# Nanobody substitutions at the surface of a bacterial nucleotidyltransferase domain

The target is a bacterial nucleotidyltransferase domain-containing protein.

Target sequence: MSVRVWRTDREAVLARLRQWATELGRDPQVLAVVLFGSLARGDHTAASDADVLILLRESQEDFRDRIPRFLPVGLGVGADVFPYTLEEARRSLTEGWGVVRAALAEGQVLFERADDSPLPSLRRLLARSPR

Starting nanobody, numbered sequentially along the chain: QVQLQESGGGLVQAGDSLRLSCAASGRTSSIKIVGWFRQAPGKEREFVAGIFLKYGITHYADFVKGRFTISRDNVKNTVYLQMNSLKPEDTAVYYCAAMDYDGYGLDSDDADYWGQGTQVTVSS

This is the structural model for those sequences.
Amino acid sequence: MSVRVWRTDREAVLARLRQWATELGRDPQVLAVVLFGSLARGDHTAASDADVLILLRESQEDFRDRIPRFLPVGLGVGADVFPYTLEEARRSLTEGWGVVRAALAEGQVLFERADDSPLPSLRRLLARSPR
Amino acid sequence: QVQLQESGGGLVQAGDSLRLSCAASGRTSSIKIVGWFRQAPGKEREFVAGIFLKYGITHYADFVKGRFTISRDNVKNTVYLQMNSLKPEDTAVYYCAAMDYDGYGLDSDDADYWGQGTQVTVSS
Repeated sequence: MSVRVWRTDREAVLARLRQWATELGRDPQVLAVVLFGSLARGDHTAASDADVLILLRESQEDFRDRIPRFLPVGLGVGADVFPYTLEEARRSLTEGWGVVRAALAEGQVLFERADDSPLPSLRRLLARSPR
Repeated sequence: QVQLQESGGGLVQAGDSLRLSCAASGRTSSIKIVGWFRQAPGKEREFVAGIFLKYGITHYADFVKGRFTISRDNVKNTVYLQMNSLKPEDTAVYYCAAMDYDGYGLDSDDADYWGQGTQVTVSS
């Protein structure tokens, strides 16, 4: 039985994540999907979870209730998903809480809606919102 | 499955400092967010400060205005609230709360676990 190195597994996980993000993007509420954390930085272990920010135009659901709809399957690693509305993402940056600052600073974009991406405006807000 | 125990409350004078501790026991590896809430007599419980344990990201209610600092010791499974420049309006029972899933913050309705509370009384 051969033992796989975790770096080889990273490329397979990233490929699955990009496919999953593309499928999420078929929902017009999904504006962007950003991988962050150790997998994005490349300093992960085989036990590391994928950390994923999902930017939604809006949602009628409380945050906890959104999570099951956005969990990826078949990645080979666990996932922590953060399905933020655009308003919540703006508040995360201006109030200094949540994960949006980390995602924008170190993240890798997996999906971005071509004509309606929130990322440029969020990056401008990040630049005006010192830590 | 998870028990939270607050400590460090007491009676102090305005301007003094206190440090509250929230020790977690049980299945603590499931905890993702820890926060402090407070409740004064006749008022609803209100958020004070929160921390994402994995990321170290902190969030504070507006009334804190830099007077309180939340921190963690992952080895001891303990979260702290350093309260400086205390005012009589800070008088309340302070509760530690935890959430076993990731979120954008911590709301009292979202918390999965609560401590029993520790009284903080600030005299003028």

All structures and binding outcomes here are computed predictions, and none comes from an assay.

## Around the target's D80 and W97

Round 1 introduces D102->N into the binder's CDR3, and this greatly improves predicted binding. The original aspartate rests against the target's F82 but puts a negative charge close to the target's D80. Asparagine keeps the F82 contact and hydrogen-bonds to D80, so a repulsion probably becomes an attraction with almost no change in size. The binder's Y104 also gains contacts with the target's S92 and E95. This variant becomes the template, the design on which further substitutions are made.

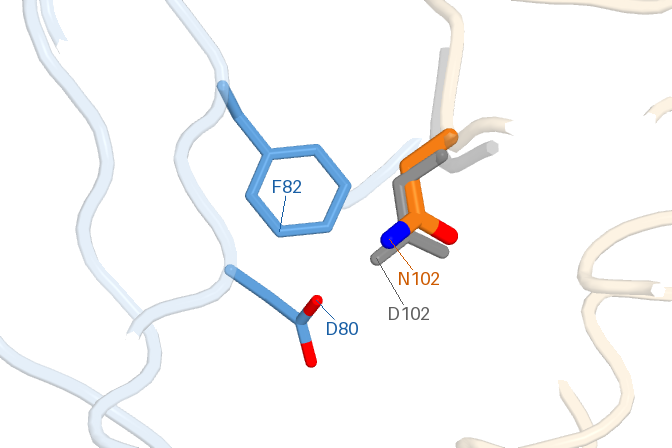
D102->N beside the target's D80 and F82, with the old side chain in gray, the new one in orange and target residues in blue. Dashes in these pictures mark polar contacts in a single prediction; some don't hold up in repeat predictions, and the text doesn't count them.

Round 2 models G50->L in CDR2, and it appears to impair binding severely. The glycine only grazes the target's W97, and the leucine variant cannot be placed reliably on the target, so there are no new contacts to read. A bulky side chain may simply not fit here. The template is unchanged.

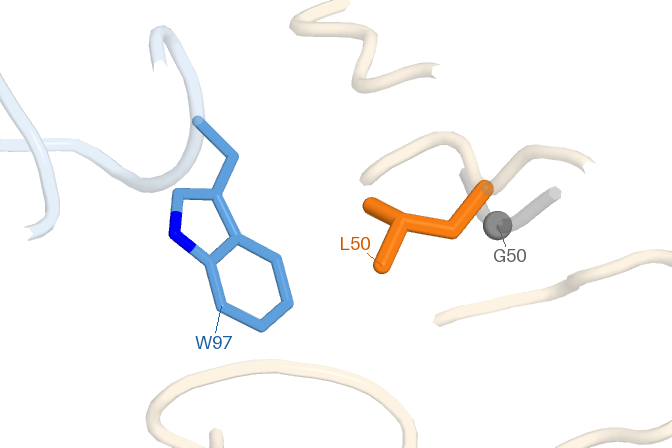
The site of G50->L, with the target's W97.

Judged against the template, round 3's pairing of I57->N in CDR2 and G105->W in CDR3 diminishes predicted binding. I57 lies against the target's W97 and V99, whereas asparagine keeps W97, gives up V99 and hydrogen-bonds to the backbone of the target's G98. The new tryptophan covers the target's R91 and W97. Meanwhile, the binder's K54 loses its salt bridge to the target's D80, and the binder's Y55 loses its packing against the target's D51 and F82. Those losses may outweigh the gains, though neither substitution can be blamed alone. Both are dropped.

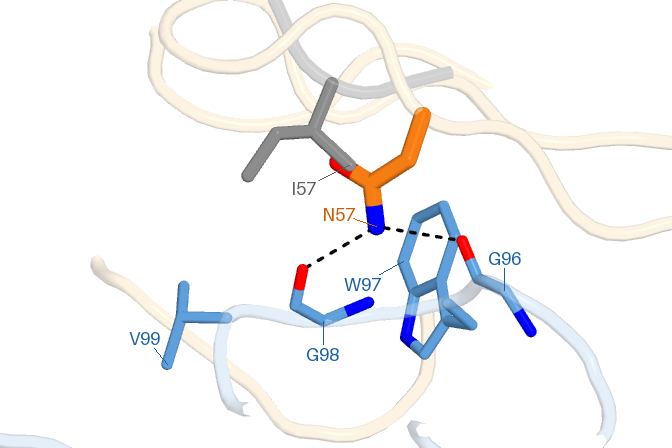
I57->N among the target's G96, W97, G98 and V99.

For round 4's K32->A variant in CDR1, the computed affinity declines. The lysine makes only marginal contact with the target's D80, and alanine has no lasting contact at all. The hydrogen bond from the binder's N102 to D80 also disappears, which suggests that a nearby positive charge helps organize the binder around this acid. K32 stays.

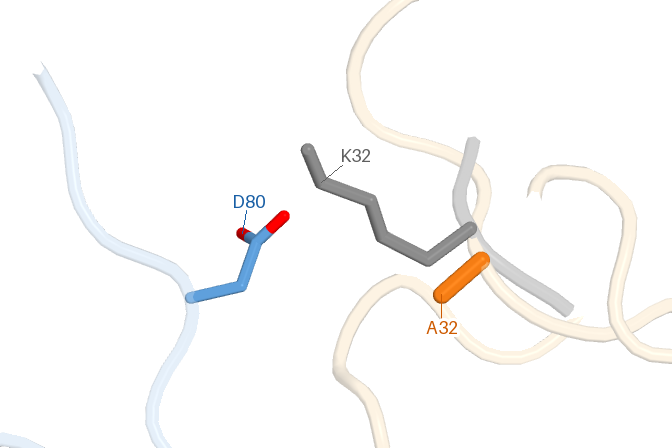
K32->A near the target's D80.

## The target's stretch from E88 to V99

Adding Y104->F to CDR3 in round 5 should make little difference to predicted binding. The tyrosine touches the target's F63, Y84, E88, R91 and S92, with hydrogen bonds involving S92, E95 and W97. Phenylalanine loses those bonds and the F63 contact but keeps the remaining packing, so the ring seems to matter more than the hydroxyl. The template keeps tyrosine.

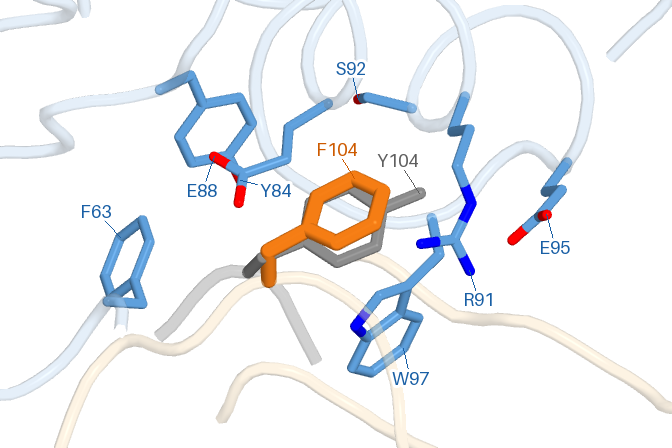
Y104->F with the target's F63, Y84, E88, R91, S92, E95 and W97.

With G50->E in place in round 6, the nanobody is predicted to bind less well. Glycine's faint contact with the target's W97 gives way to an equally faint one with G98, and the surrounding interface shifts. The binder's Y55, I57 and H59 gain contacts, but its F52 leaves the target's W97, its N102 loses the bond to the target's D80, and its Y104 leaves the target's R91. As with leucine, crowding is a reasonable explanation, and glycine is retained.

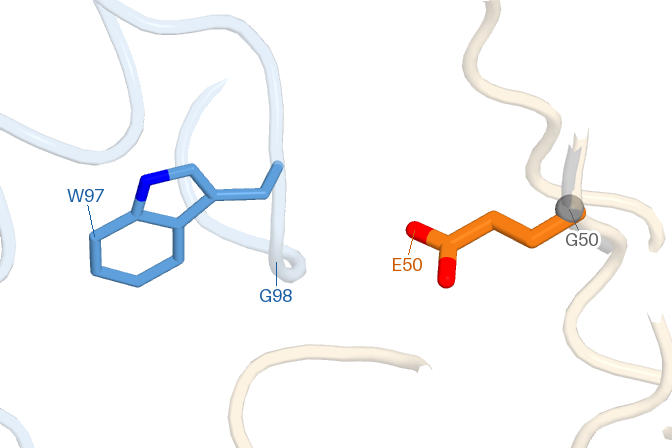
G50->E near the target's W97 and G98, with the old binder laid onto the new pose.

When introduced into CDR2 in round 7, F52->Y improves modeled binding. Phenylalanine sits against the target's W97 and G98, and tyrosine keeps both while extending to V99. No hydrogen bond appears for the added hydroxyl, so the benefit may come from fuller coverage of this loop. Y52 joins the template.

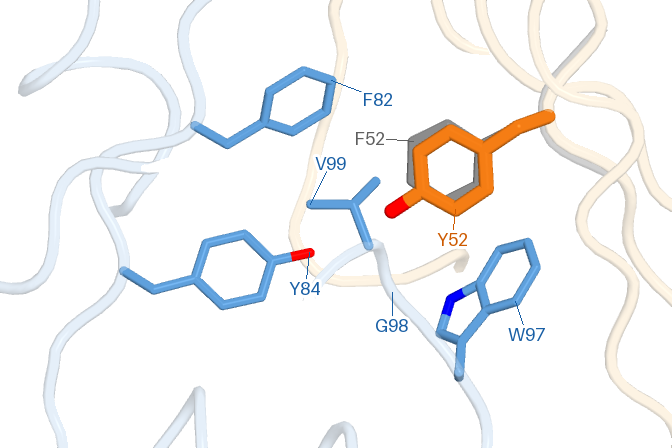
F52->Y with the target's F82, Y84, W97, G98 and V99.

Round 8 models L106->H in CDR3, and it appears to enhance binding. Leucine hardly reaches the target's W97, whereas histidine settles against it, plausibly because a flat ring suits the tryptophan surface. Elsewhere in CDR3, Y101 gains the target's F63, and Y104 gains the target's W97 and a hydrogen bond to its E88. In exchange, the binder's I33 and Y52 release W97, and its H59 loses a hydrogen bond to the target's E95 backbone. H106 is carried forward.

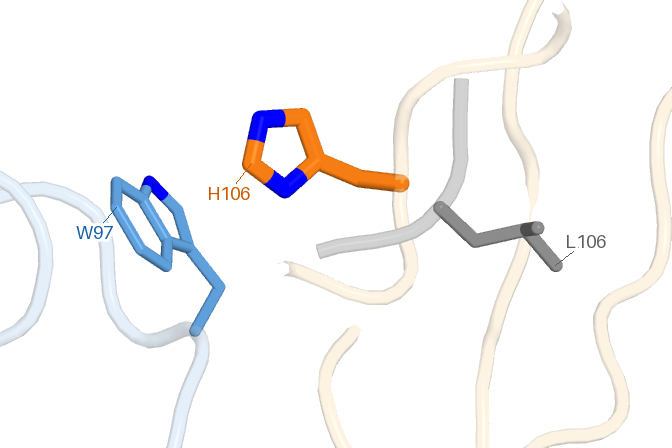
L106->H beside the target's W97.

## The target's F63 helix and W97 loop

Compared with the template, round 9's Y101->S in CDR3 confers much weaker predicted binding. The tyrosine spans F63, R64 and I67 on a target helix. Serine hydrogen-bonds to R64 but leaves that packing behind, and the binder's D100 loses its salt bridge to the same arginine. New backbone hydrogen bonds from the binder's Y104 and D110 do not compensate. The helix seems to need a broad, largely nonpolar partner, and Y101 stays.

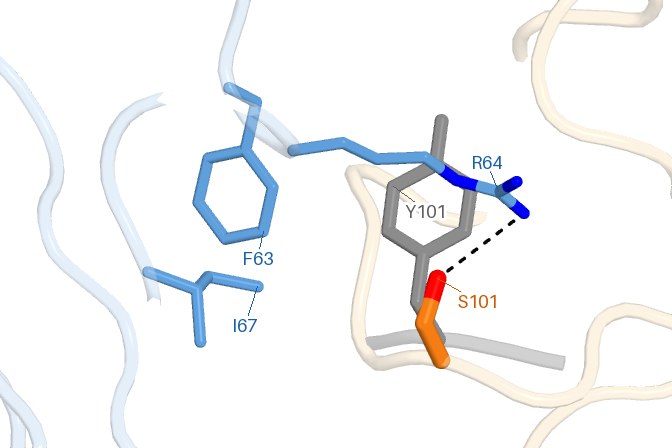
Y101->S against the target's F63, R64 and I67.

For the round 10 variant, with H59->L in CDR2 and G103->L in CDR3, predicted affinity falls sharply. In the template, H59 rests on the target's G96 and W97, while G103 skims the target's F63 and Y84. The variant yields no dependable model of the complex, so contacts cannot show whether the missing ring or the added bulk is responsible. Neither substitution is kept.

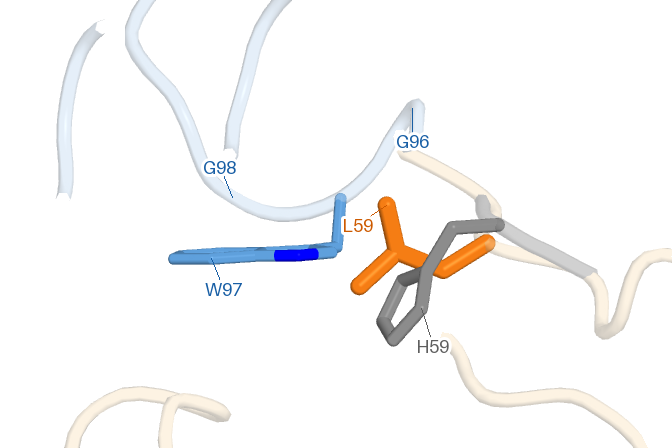
H59->L near the target's G96, W97 and G98, with the variant laid onto the earlier design's pose.

Adding Y52->L in round 11 is expected to weaken binding. In this template the CDR2 tyrosine contacts the target's G98 and V99, while leucine contacts W97 and G98, as phenylalanine did. Both alternatives miss V99 and fare worse than tyrosine, which supports the idea that reach matters here. Y52 remains.

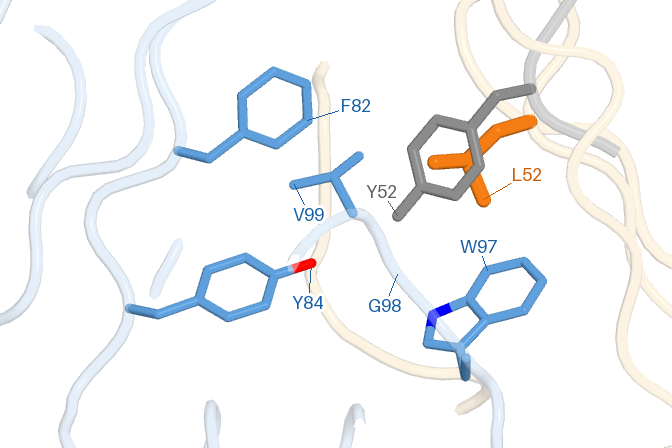
Y52->L with the target's F82, Y84, W97, G98 and V99.

With Y101->H in place in round 12, the nanobody is predicted to bind far worse. Histidine lies against the target's R64 and hydrogen-bonds to it, but misses F63 and I67, and the salt bridge from the binder's D100 is lost again. A smaller, more polar ring apparently cannot cover the hydrophobic part of this helix, so the template keeps tyrosine.

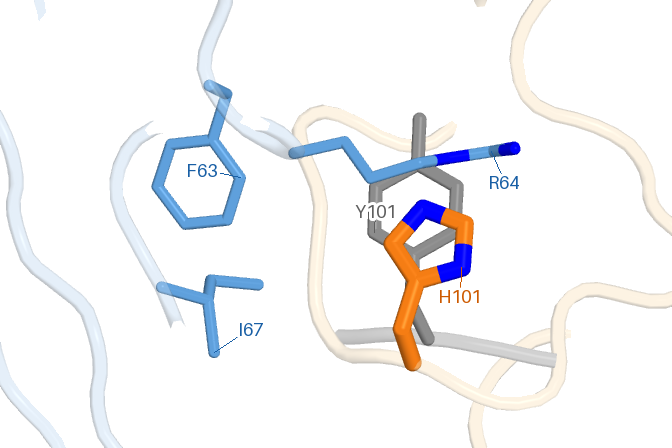
Y101->H against the target's F63, R64 and I67.

## The target's surface around F82 and Y84

Introduced together in round 13, Y55->L in CDR2 and D100->N in CDR3 improve predicted binding. Leucine preserves tyrosine's packing against the target's F36, D51 and F82, without the hydrogen bond to D51. Asparagine reduces the salt bridge with the target's R64 to a glancing contact. The binder's Y52 now reaches the target's F82, and its I57 reaches the target's A102. Better nonpolar packing may outweigh the lost polar bonds, but the credit cannot be divided. Both substitutions enter the template.

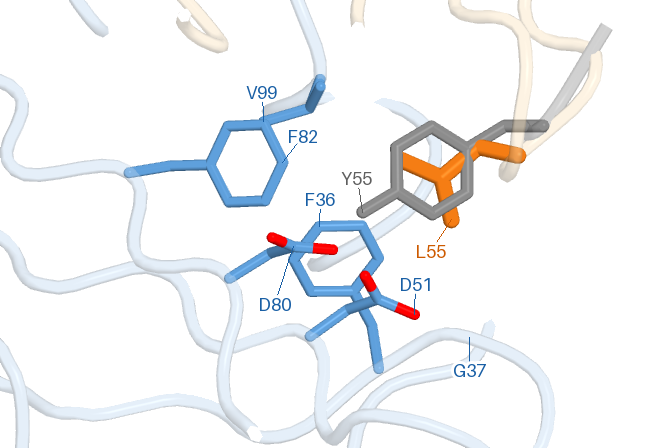
Y55->L among the target's F36, G37, D51, D80, F82 and V99.

Round 14 models Y104->F on this newer template, and it appears to leave binding essentially unaffected. Phenylalanine keeps the contacts with the target's F63, E88 and W97, adds Y84 and loses the hydrogen bond to E88. The hydroxyl again looks dispensable, but removing it brings no clear gain, and Y104 stays.

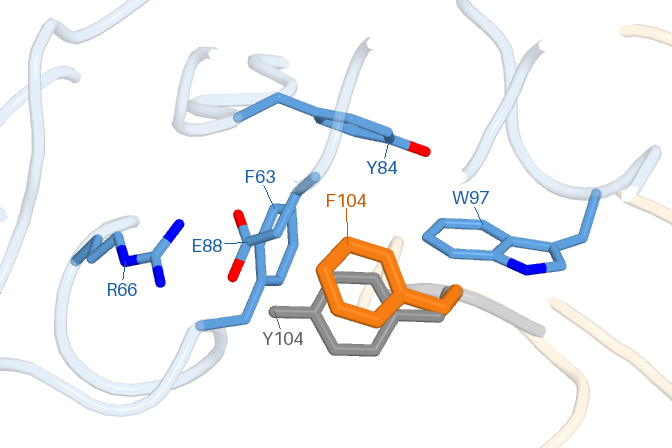
Y104->F with the target's F63, R66, Y84, E88 and W97.

Judged against the template, round 15's K32->R confers no real change in predicted binding. By now the CDR1 lysine forms a salt bridge with the target's D80, while arginine only brushes that residue. Given the earlier decline with alanine, a long, positive side chain nearby may matter more than an exact ion pair. Lysine is retained.

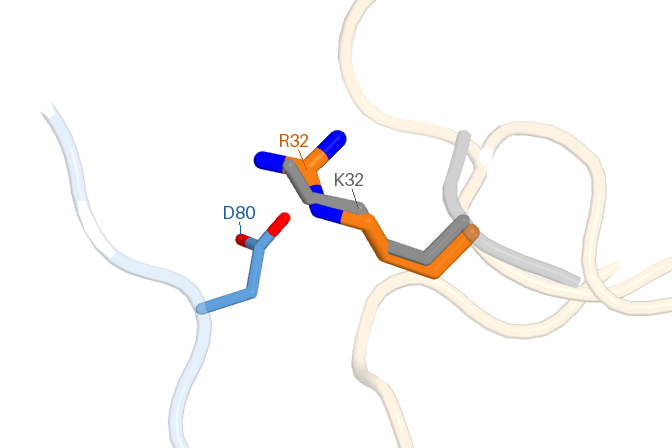
K32->R near the target's D80.

For round 16's variant, Y104->D with D110->T in CDR3, the computed affinity drops steeply. Aspartate at 104 holds on to the target's W97 but loses F63 and E88, and the binder's I57 leaves the target's A102. Threonine at 110 adds a backbone hydrogen bond to the target's R64, where aspartate had no stable contact. Replacing a ring with an acid near E88 is a plausible cause, although the pair does not isolate it. Both are discarded.

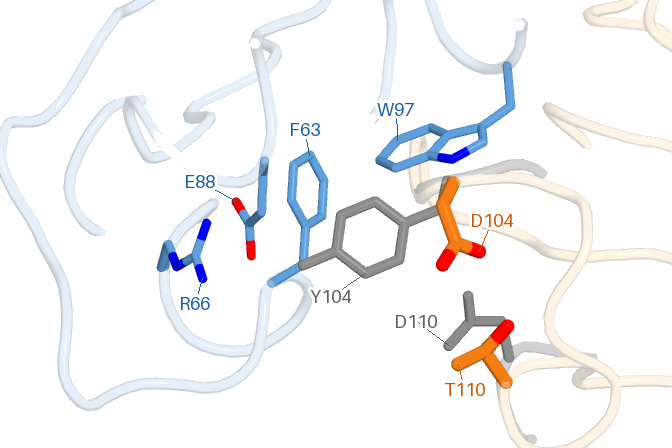
Y104->D and D110->T with the target's F63, R66, E88 and W97.

Adding Y101->E and G103->P to CDR3 in round 17 should make predicted binding much weaker. Glutamate retains only a trace of contact with the target's F63 and loses R64 and I67. Proline presses on the target's F63 and Y84, which glycine only skimmed, while the binder's L55 loses the target's F82. The result fits the other replacements of Y101, though proline may also distort the loop. The template stands.

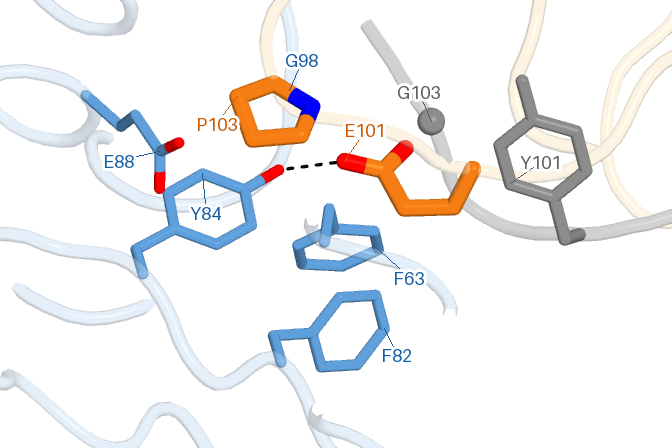
Y101->E and G103->P with the target's F63, F82, Y84, E88 and G98, with the old binder laid onto the new pose.

## The interface as a whole

The best design is the round 13 template, carrying F52->Y, Y55->L, D100->N, D102->N and L106->H. It is predicted to bind far better than the starting nanobody, and its interface is modeled with confidence.

Final sequence: QVQLQESGGGLVQAGDSLRLSCAASGRTSSIKIVGWFRQAPGKEREFVAGIYLKLGITHYADFVKGRFTISRDNVKNTVYLQMNSLKPEDTAVYYCAAMNYNGYGHDSDDADYWGQGTQVTVSS

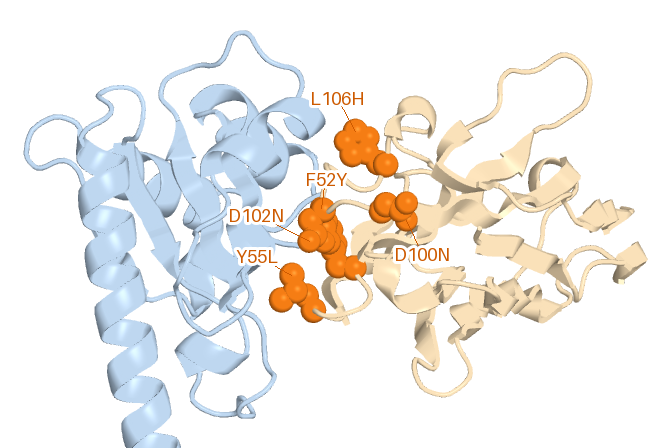
The final complex, with the target in pale blue, the binder in pale orange and the side chains that differ from the start as orange spheres.

The predictions favor large aromatic side chains in the binder's CDR3: tyrosine at 101 across the target's F63, R64 and I67, and tyrosine or phenylalanine at 104. Along the target's W97 loop, they favor histidine at binder position 106 and tyrosine at 52, with I57 and H59 retained alongside. Leucine at binder position 55 fits against the target's F36 and F82, although its benefit is seen only together with N100.

Near the target's D80, the models prefer neutral asparagine at binder position 102 and lysine or arginine at 32, while the binder's K54 forms salt bridges to the target's D51 and D80. They argue against an acid at 102, smaller or more polar residues at 101, and added bulk at G50. An acid at 104 and replacements for G103 also look risky, though that evidence comes only from paired substitutions.